# Nanobody recognition of a halobacterial RidA family protein

Target, a RidA family protein from Halobacteria: MTRRAINPDGLVDAPSIGYNHAIVEDGTLYTSGQVGWDAEFELAGDDIRSQTRQAFENVETLLADLDLGLDDVTKVTAHIVDPPARRDGFFEVWNEVYPEQPYPCLTILGTHGLAQEDFLVELEVEAPVEE

Starting nanobody, numbered sequentially along the chain: QVQLVESGGGLVQAGDSLTLSCAASGRTIKYYDMGWFRQHPGKEREFVASIDWKGGSTYYADSVKGRFTISRDDVKNMVYLQMNSLKPEDTAVYYCAAVRLSSDLADARKFLYWGQGTQVTVSS

Computed backbone of the complex, before any changes:
């Protein structure tokens, strides 16, 4: 099998729930959505800024397992609950993470809700993995 | 991927000073939080000092406060640890570490990118 599953110790135990945090296959990283909770299923806070920061920390932990960093991300898809209320807070964190080039692609989608009522943001990322 | 290489370690006598350097490559450290950790034989890595990327706020372990100074030079892509009044208890392998996002700059588990380490030995 050429597919490799990536599940770092610093994140929730995704396989116990029935999925992987990321898959690497044929030079491409595919990630599951990362939400604003820690490895113990505790939300970082009840606000968009806290949850977005934690979600990016989780993405960074995933990437570091592959000897990659946030600057290697090519695309971010952000799912945000009620974007008019939360867009500015999301972008405060985004600008902290990506203050200058190189920027990834960014798509922001609004949603009525995520997998749990308290989740405000979920990040999917893509990155190349050099062979 | 940021890569880190420590230098400046060696054998010194108690009371001496020593400056450790951490050279970063592959990425600028301009937006990274940086830290120094050390490992005594048979023990886990312990926090020494850290410096955030915003504003340069510094943090120190109680055991080194007042004796050690962390600094950064983002233009040269360097981090330094000035170690004064060295004691035999400071003998350890010293590691430079980096991370973009962390909730705790004194927790080694929150740092994701590490150097290979440099040995500091302080004789009585």
């Amino acid at each position: 099998m050429t597919r490799r599953a990536i599940n770092p110790d610093g994140l929730v135990d995704a396989p116990s729930i029935g999925y992987n945090h990321a898959i690497v296959e044929d030079g491409t990283l595919y990630t599951s959505g990362q939400v604003g909770w820690d490895a113990e299923f505790e939300l970082a806070g009840d606000d968009i800024r806290s949850q977005t920061r934690q979600a990016f920390e989780n993405v960074e932990t995933l990437l570091a397992d592959l000897d990659l960093g946030l600057d290697d991300v090519t695309k971010v898809t952000a799912h945000i609950v009620d974007p008019p209320a939360r867009r500015d807070g999301f972008f405060e964190v985004w600008n902290e993470v990506y203050p200058e080039q190189p920027y990834p692609c960014l798509t922001i989608l609004g949603t009525h809700g995520l997998a749990q009522e308290d989740f405000l943001v979920e990040l999917e990322v893509e990155a190349p993995v050099e062979e | 991927q940021v890569q880190l290489v420590e230098s400046g370690g060696g054998l010194v006598q108690a009371g001496d000073s020593l400056t450790l350097s951490c050279a970063a490559s592959g990425r600028t450290i301009k937006y990274y939080d940086m830290g120094w950790f050390r490992q005594h034989p048979g023990k886990e890595r312990e926090f020494v000092a850290s410096i955030d990327w915003k504003g340069g706020s510094t943090y120190y372990a109680d055991s080194v406060k007042g004796r050690f100074t962390i600094s950064r030079d983002d233009v040269k892509n360097m981090v330094y640890l000035q170690m004064n009044s060295l004691k035999p208890e400071d003998t350890a392998v010293y590691y430079c570490a980096a991370v973009r996002l962390s909730s705790d700059l004194a927790d080694a588990r929150k740092f994701l990118y590490w150097g290979q380490g440099t040995q500091v030995t302080v004789s009585s």

All structures and binding outcomes here are computed, and none has been checked by experiment.

## Round 1: R100L+S103Y+L112W+Y113M

The starting nanobody serves as the template, and these substitutions all fall in its CDR3. R100 forms a salt bridge with target D71, packs against E60 and L70, and hydrogen-bonds to E60 and the backbone of V97. Binder S103 grazes target E57, L112 rests on target E60 and A64, and Y113 touches target A64 while hydrogen-bonding to the backbone of L68.

Predicted affinity falls below the template's, and the variant has no reliable pose. Leucine cannot reproduce arginine's polar side-chain bonds, a plausible cost, but any of the substitutions could contribute.

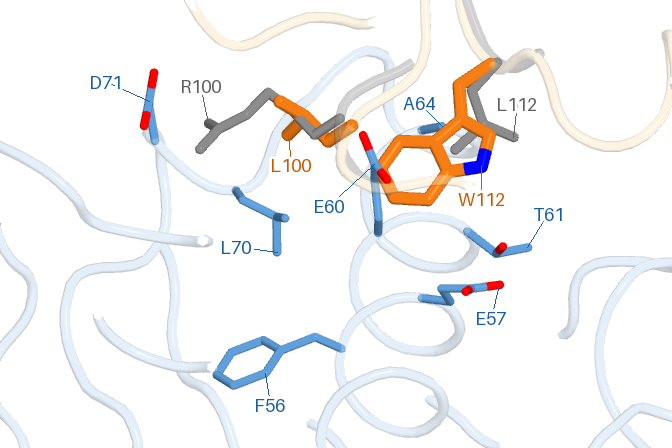
R100L and L112W overlaid on the template's pose near target E60, A64, L70 and D71, with old side chains gray, new ones orange and target residues blue. Each close-up shows one of several predicted models, with close polar atoms joined by dashes; a bond that most other predictions lack is treated as absent in the text.

## Round 2: R27N+Y31F+S102F+L112P

In CDR1, R27 makes salt bridges with target D71 and D72, while Y31 packs on target P99 and E100 and hydrogen-bonds to the latter. In CDR3, S102 brushes target E57 and L112 covers target E60 and A64.

According to the prediction, this variant binds worse than the template. Its placement is uncertain. It gives up a positive charge and a hydroxyl that face acidic residues, and proline may distort CDR3, but these effects cannot be separated.

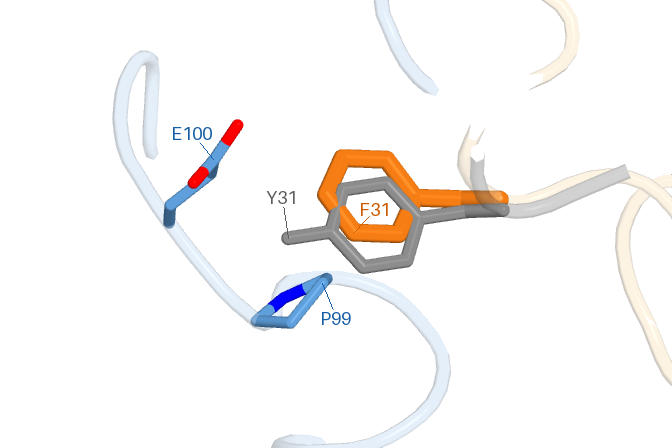
Y31F beside target P99 and E100.

## Round 3: Y113R

Binder Y113 lays its ring against target A64 and hydrogen-bonds to the backbone of L68.

In simulations, the arginine variant is predicted to bind less favorably than the template and finds no convincing orientation. Although the target is acidic, this spot offers a methyl group and a stretch of backbone, which probably suit a rigid, hydroxyl-tipped ring better than a flexible cation.

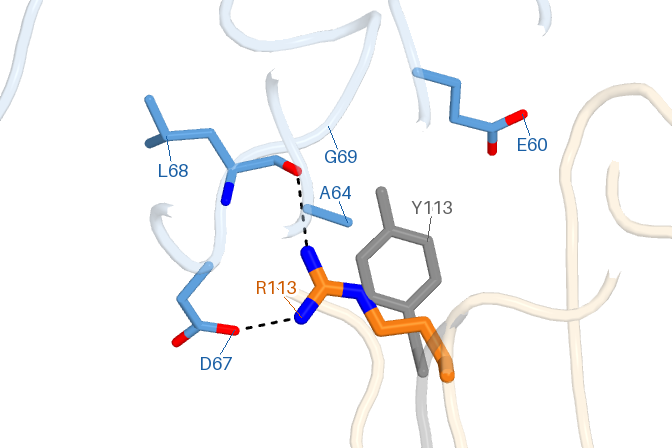
Y113R near target E60, A64 and the D67–G69 loop.

## Round 4: R27W+S102G+L112P+Y113F

Binder R27 pairs with target D71 and D72, and S102 lies at the fringe of target E57. Binder L112 and Y113 share target A64, with the tyrosine also bonding to the L68 backbone.

Predicted binding goes down, with no dependable model of the complex. Phenylalanine keeps the ring at 113 but lacks its hydroxyl. The missing charge at 27, or backbone changes from glycine and proline, could matter as much.

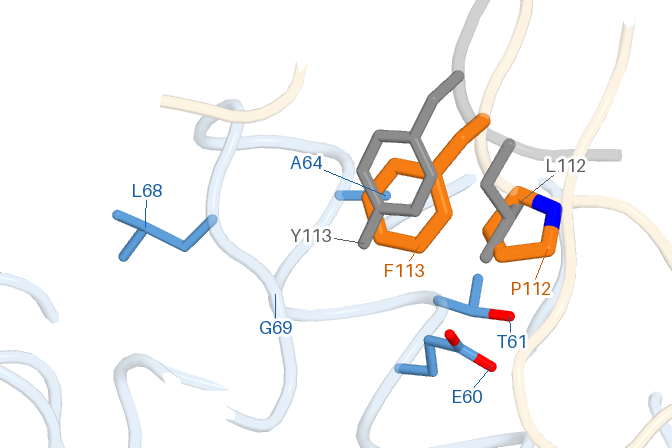
Y113F and L112P near target E60, T61, A64 and L68.

## Round 5: L101H

L101, in CDR3, nestles among target F56, E57, L70 and V97, and its backbone hydrogen-bonds to target E60.

Modelled affinity is diminished relative to the template, and the pose is unresolved. The surrounding patch is largely hydrophobic, so histidine's polar ring would likely shed water without finding good replacement partners.

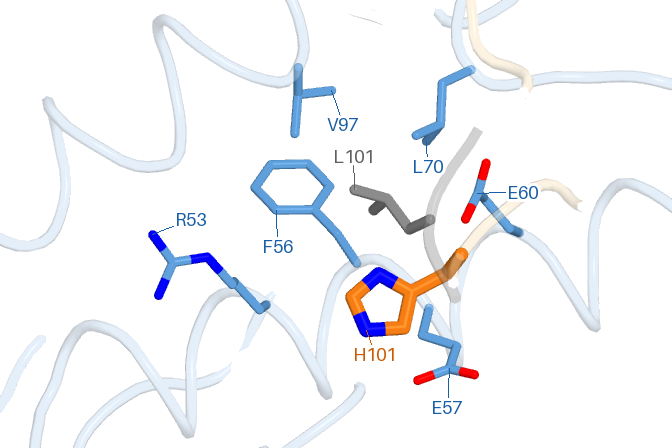
L101H among target F56, E57, L70 and V97.

## Round 6: L101Q

Glutamine now replaces the binder leucine that contacts target F56, E57, L70 and V97.

The prediction has this variant binding worse than the template, without a trustworthy pose. Glutamine is flexible and close to leucine in size, which suggests that the trouble is its polar amide rather than its bulk.

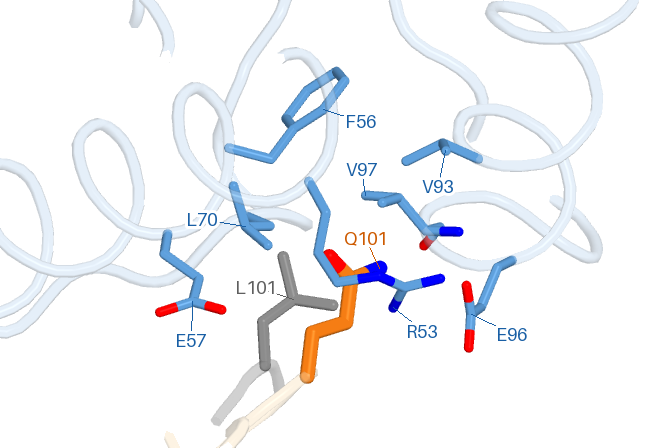
L101Q superimposed on the template's pose, near target F56, L70 and V97.

## Round 7: K30N

K30, in CDR1, makes only glancing contact with target E100.

The modelled complex is less favorable than the template's, and its geometry is uncertain. So faint a contact explains little, though lysine's charge may attract this acidic surface from a distance.

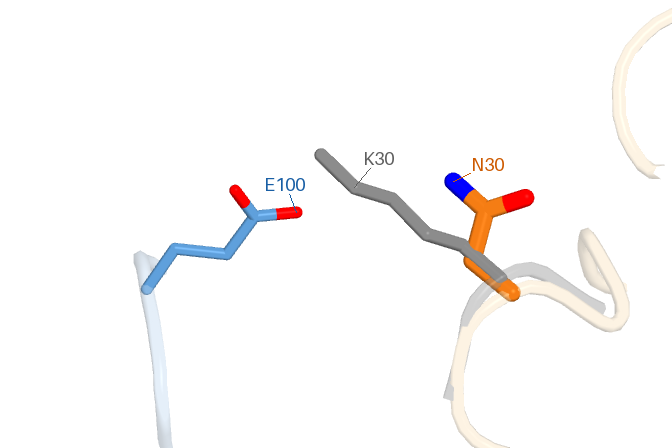
K30N beside target E100.

## Round 8: K30R+R100D+S102N+L112Y

Binder K30 and S102 skim target E100 and E57, respectively. Binder R100 bridges to target D71 and contacts E60, L70 and V97, while L112 sits on target E60 and A64.

Computed binding drops, and no clear docking emerges. Aspartate at 100 would put a negative charge near target E60 and D71. Repulsion is a reasonable suspect, although that substitution is not tested alone.

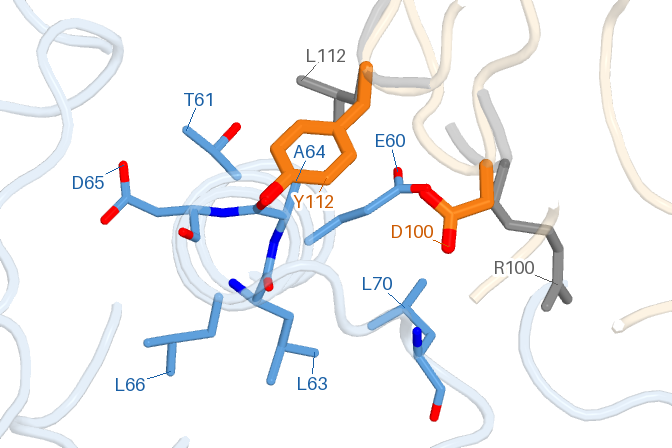
R100D and L112Y laid onto the template's pose, near target E60, T61, A64 and L70.

## Round 9: V99I

V99, in CDR3, only just reaches target E60. Isoleucine lengthens it by one carbon.

Predicted affinity is lower than the template's, and the binder cannot be placed with confidence. The contacts do not account for this; the extra bulk might disturb the loop that presents binder R100 and L101.

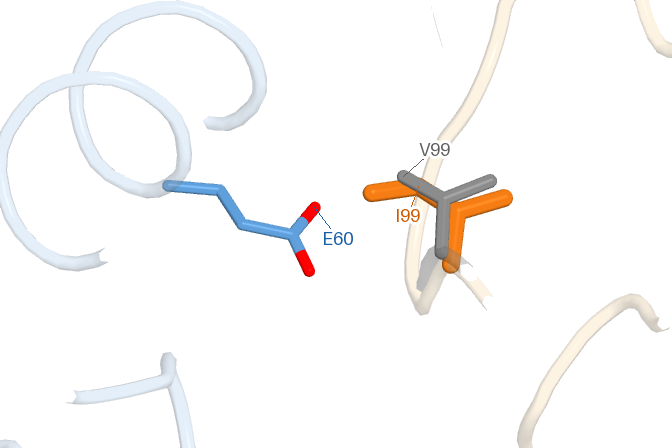
V99I next to target E60.

## Round 10: L101Y

This substitution puts an aromatic ring where binder L101 meets target F56, E57, L70 and V97.

The variant is predicted to bind worse than the template and has no well-defined pose. Taken with histidine and glutamine, tyrosine suggests that the patch prefers a compact aliphatic group to a large or polar one.

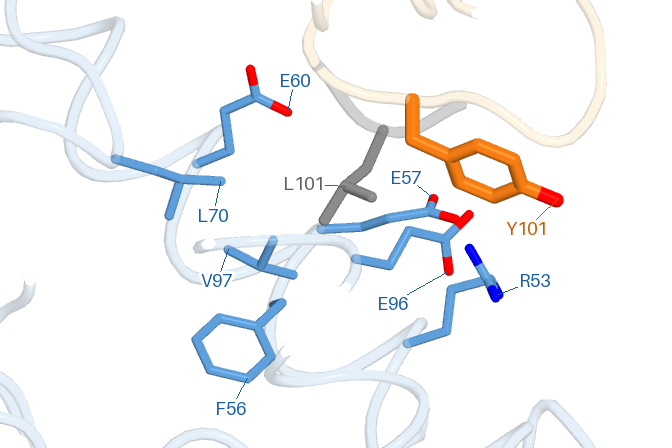
L101Y overlaid on the template's pose, near target F56, E57, L70 and V97.

## Round 11: Y31I+L101Y+S102G+L112N

Binder Y31 contacts target P99 and E100, and L101 fills the patch around target F56. Binder S102 lightly touches target E57, and L112 leans on target E60 and A64.

Simulations of the complex give this combination less favorable predicted binding than the template, again with an uncertain orientation. L101Y is already unfavorable alone, so little can be inferred about its companions except that they do not rescue it.

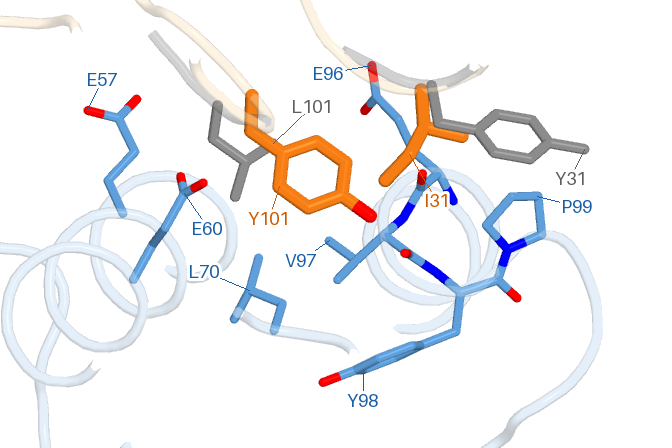
L101Y and Y31I on the template's pose, near target L70, V97 and P99.

## Round 12: R27Y+Y31L+L101I+L112H

Binder R27 is salt-bridged to target D71 and D72, and Y31 engages target P99 and E100. Binder L101 packs among target F56, E57, L70 and V97, and L112 against target E60 and A64.

Predicted binding goes up by a large margin, and this variant becomes the template.

Binder Y27 packs on target D71 and hydrogen-bonds to D72, so a positive charge is evidently dispensable here. Binder L31 keeps target P99 but releases E100, which now forms a salt bridge with binder K30. Binder I101 lies against target R53, F56 and E57 and retains the backbone bond to E60. Binder H112 preserves leucine's packing and also touches and hydrogen-bonds to target T61.

Unchanged binder residues gain hydrogen bonds too: Y32 to target D71, and S103 to target E57. The improvement plausibly comes from a richer polar network around a center that stays aliphatic, but no single substitution can be credited.

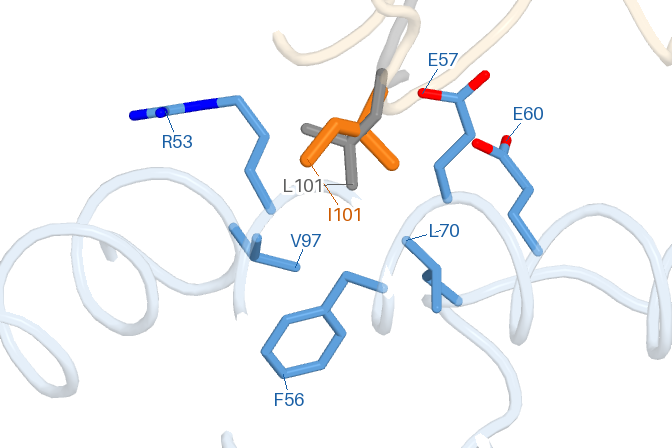
L101I among target R53, F56, E57, E60, L70 and V97.

## Round 13: Y27D+K30S+Y32I+S102V

In the new template, Y27 and Y32 hydrogen-bond to target D72 and D71, respectively, and K30 pairs with target E100. Binder S102 remains marginal to target E57.

Modelled affinity falls far below the template's, with no credible pose. The CDR1 substitutions strip out groups that bond to target carboxylates and bring an aspartate toward D71 and D72, probably a cumulative penalty.

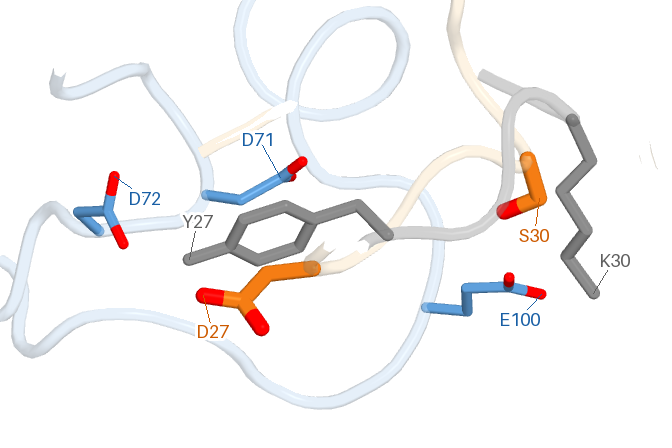
Y27D and K30S superimposed on the template's pose, near target D71, D72 and E100.

## Round 14: Y27F+S102T+S103T+Y113W

Binder Y27 packs on target D71 and bonds to D72. Binder S102 grazes target E57, which S103 holds through both backbone and side chain. Binder Y113 contacts target A64 and the L68 backbone.

According to the prediction, this variant binds far worse than the template.

Several contacts are gained. Binder T102 hydrogen-bonds to target E57 and K110 packs against it, while T103 keeps serine's bonds and packs on target R53, Q54 and E57. However, binder F27 has no persistent contact, and W113 shifts onto target D67 and L68 without the backbone bond. Packing also lapses between binder Q1, R100 and I101 and target D67, E60 and E57, respectively. The gains around E57 apparently cannot offset these losses, which may begin with the missing tyrosine hydroxyls.

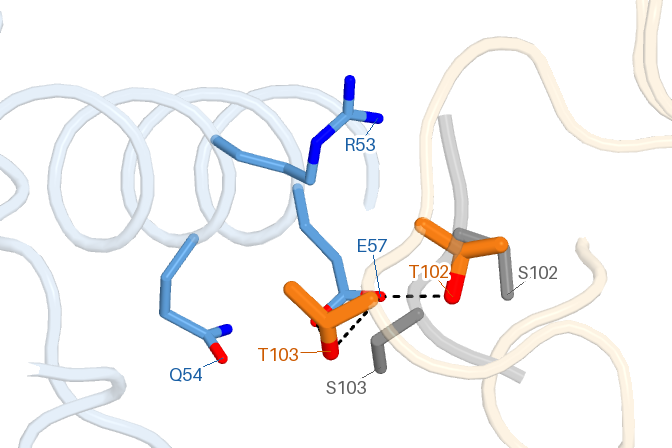
S103T and S102T near target R53, Q54 and E57.

## Round 15: Y32E

Y32, in CDR1, donates a hydrogen bond to target D71.

In simulations, the glutamate variant is predicted to bind far less favorably than the template and has no settled pose. Replacing a donor with a carboxylate likely turns attraction to D71 into repulsion, and losing the ring may also loosen the binder's own packing.

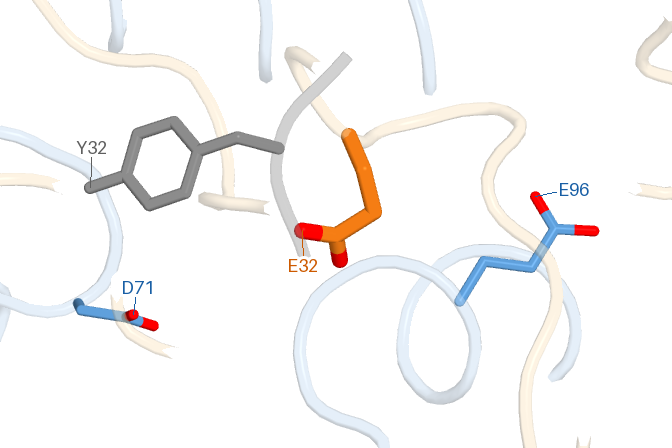
Y32E with target D71 and E96.

## Round 16: K54F+R100Y+I101F+H112N

K54, in CDR2, makes a salt bridge with target E96, as binder R100 does with target D71. Binder I101 packs on target R53, F56 and E57, and H112 bonds to target T61 while touching E60 and A64.

Predicted binding goes down sharply, and the arrangement of the complex is unclear. Both salt-bridging cations disappear, and a ring at 101 recalls L101Y. Either could hurt, but their shares are unknown.

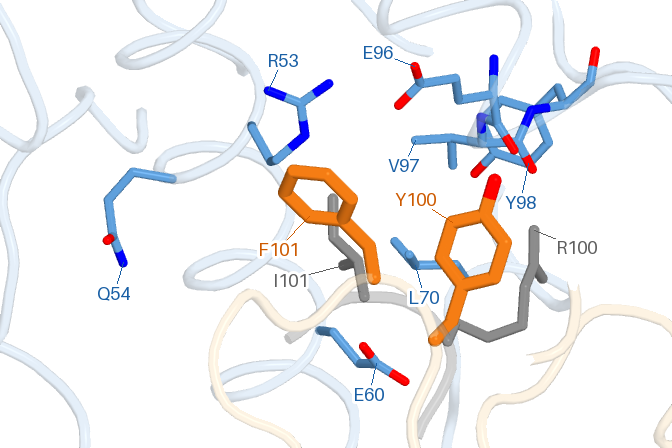
R100Y and I101F overlaid on the template's pose, near target R53, E60, L70 and V97.

## Round 17: G55D

G55, in CDR2 next to K54, has no lasting contact with the target.

Predicted affinity improves over the template, and the substitution is kept. D55 makes no lasting contact either. Elsewhere, binder I101 trades target R53 for L70, and binder Q1 leaves target D67. The contacts do not explain the gain directly, though a change in CDR2 conformation might reseat the binder.

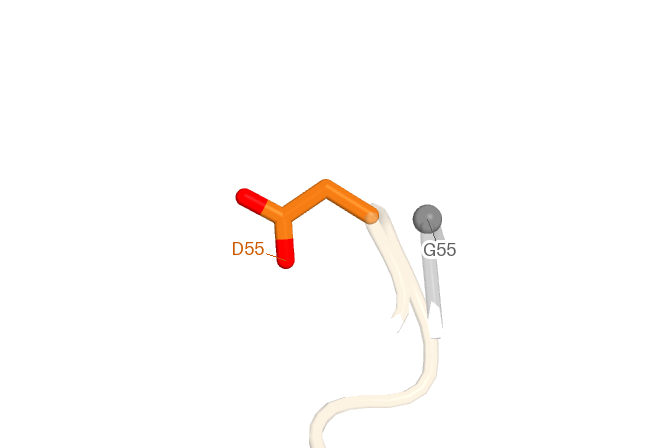
G55D, with no target residue close enough to be drawn.

## The resulting design

The best design carries R27Y+Y31L+G55D+L101I+L112H. It is predicted to bind far better than the starting nanobody, with a confidently modelled interface.

Final sequence: QVQLVESGGGLVQAGDSLTLSCAASGYTIKLYDMGWFRQHPGKEREFVASIDWKDGSTYYADSVKGRFTISRDDVKNMVYLQMNSLKPEDTAVYYCAAVRISSDLADARKFHYWGQGTQVTVSS

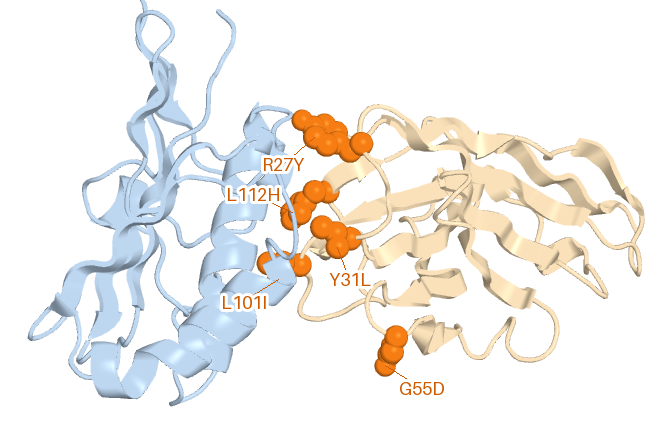
The final complex, with the target pale blue, the binder pale orange and side chains that differ from the start as orange spheres.

## What this target asks of a binder

The predictions favor a compact aliphatic residue at binder position 101, set into the patch formed by target F56, E57, L70 and V97. Isoleucine occupies it in the best design, whereas histidine, glutamine and tyrosine each lower predicted binding relative to leucine.

Around this center, the models favor cations and hydrogen-bond donors facing the target's carboxylates. Binder R100 pairs with target D71, K30 with E100, K54 with E96, and K110 with E57. Binder Y27, Y32 and S103 hydrogen-bond to target D72, D71 and E57, respectively. Binder H112 and Y113 combine packing on target A64 with bonds to T61 and the L68 backbone, and L31 covers target P99. Many of these preferences rest on modelled contacts and combined substitutions, so they are less certain than those tested singly.

The predictions argue against acidic side chains facing target D71 and D72, bulky or polar groups at 101, and the substitutions tried at Y113. Even lightly engaged binder residues such as K30 and V99 can be sensitive to change. Charge has to be judged locally: arginine is disfavored at 113 despite the acidic target, while aspartate is favored at 55, outside the contact surface.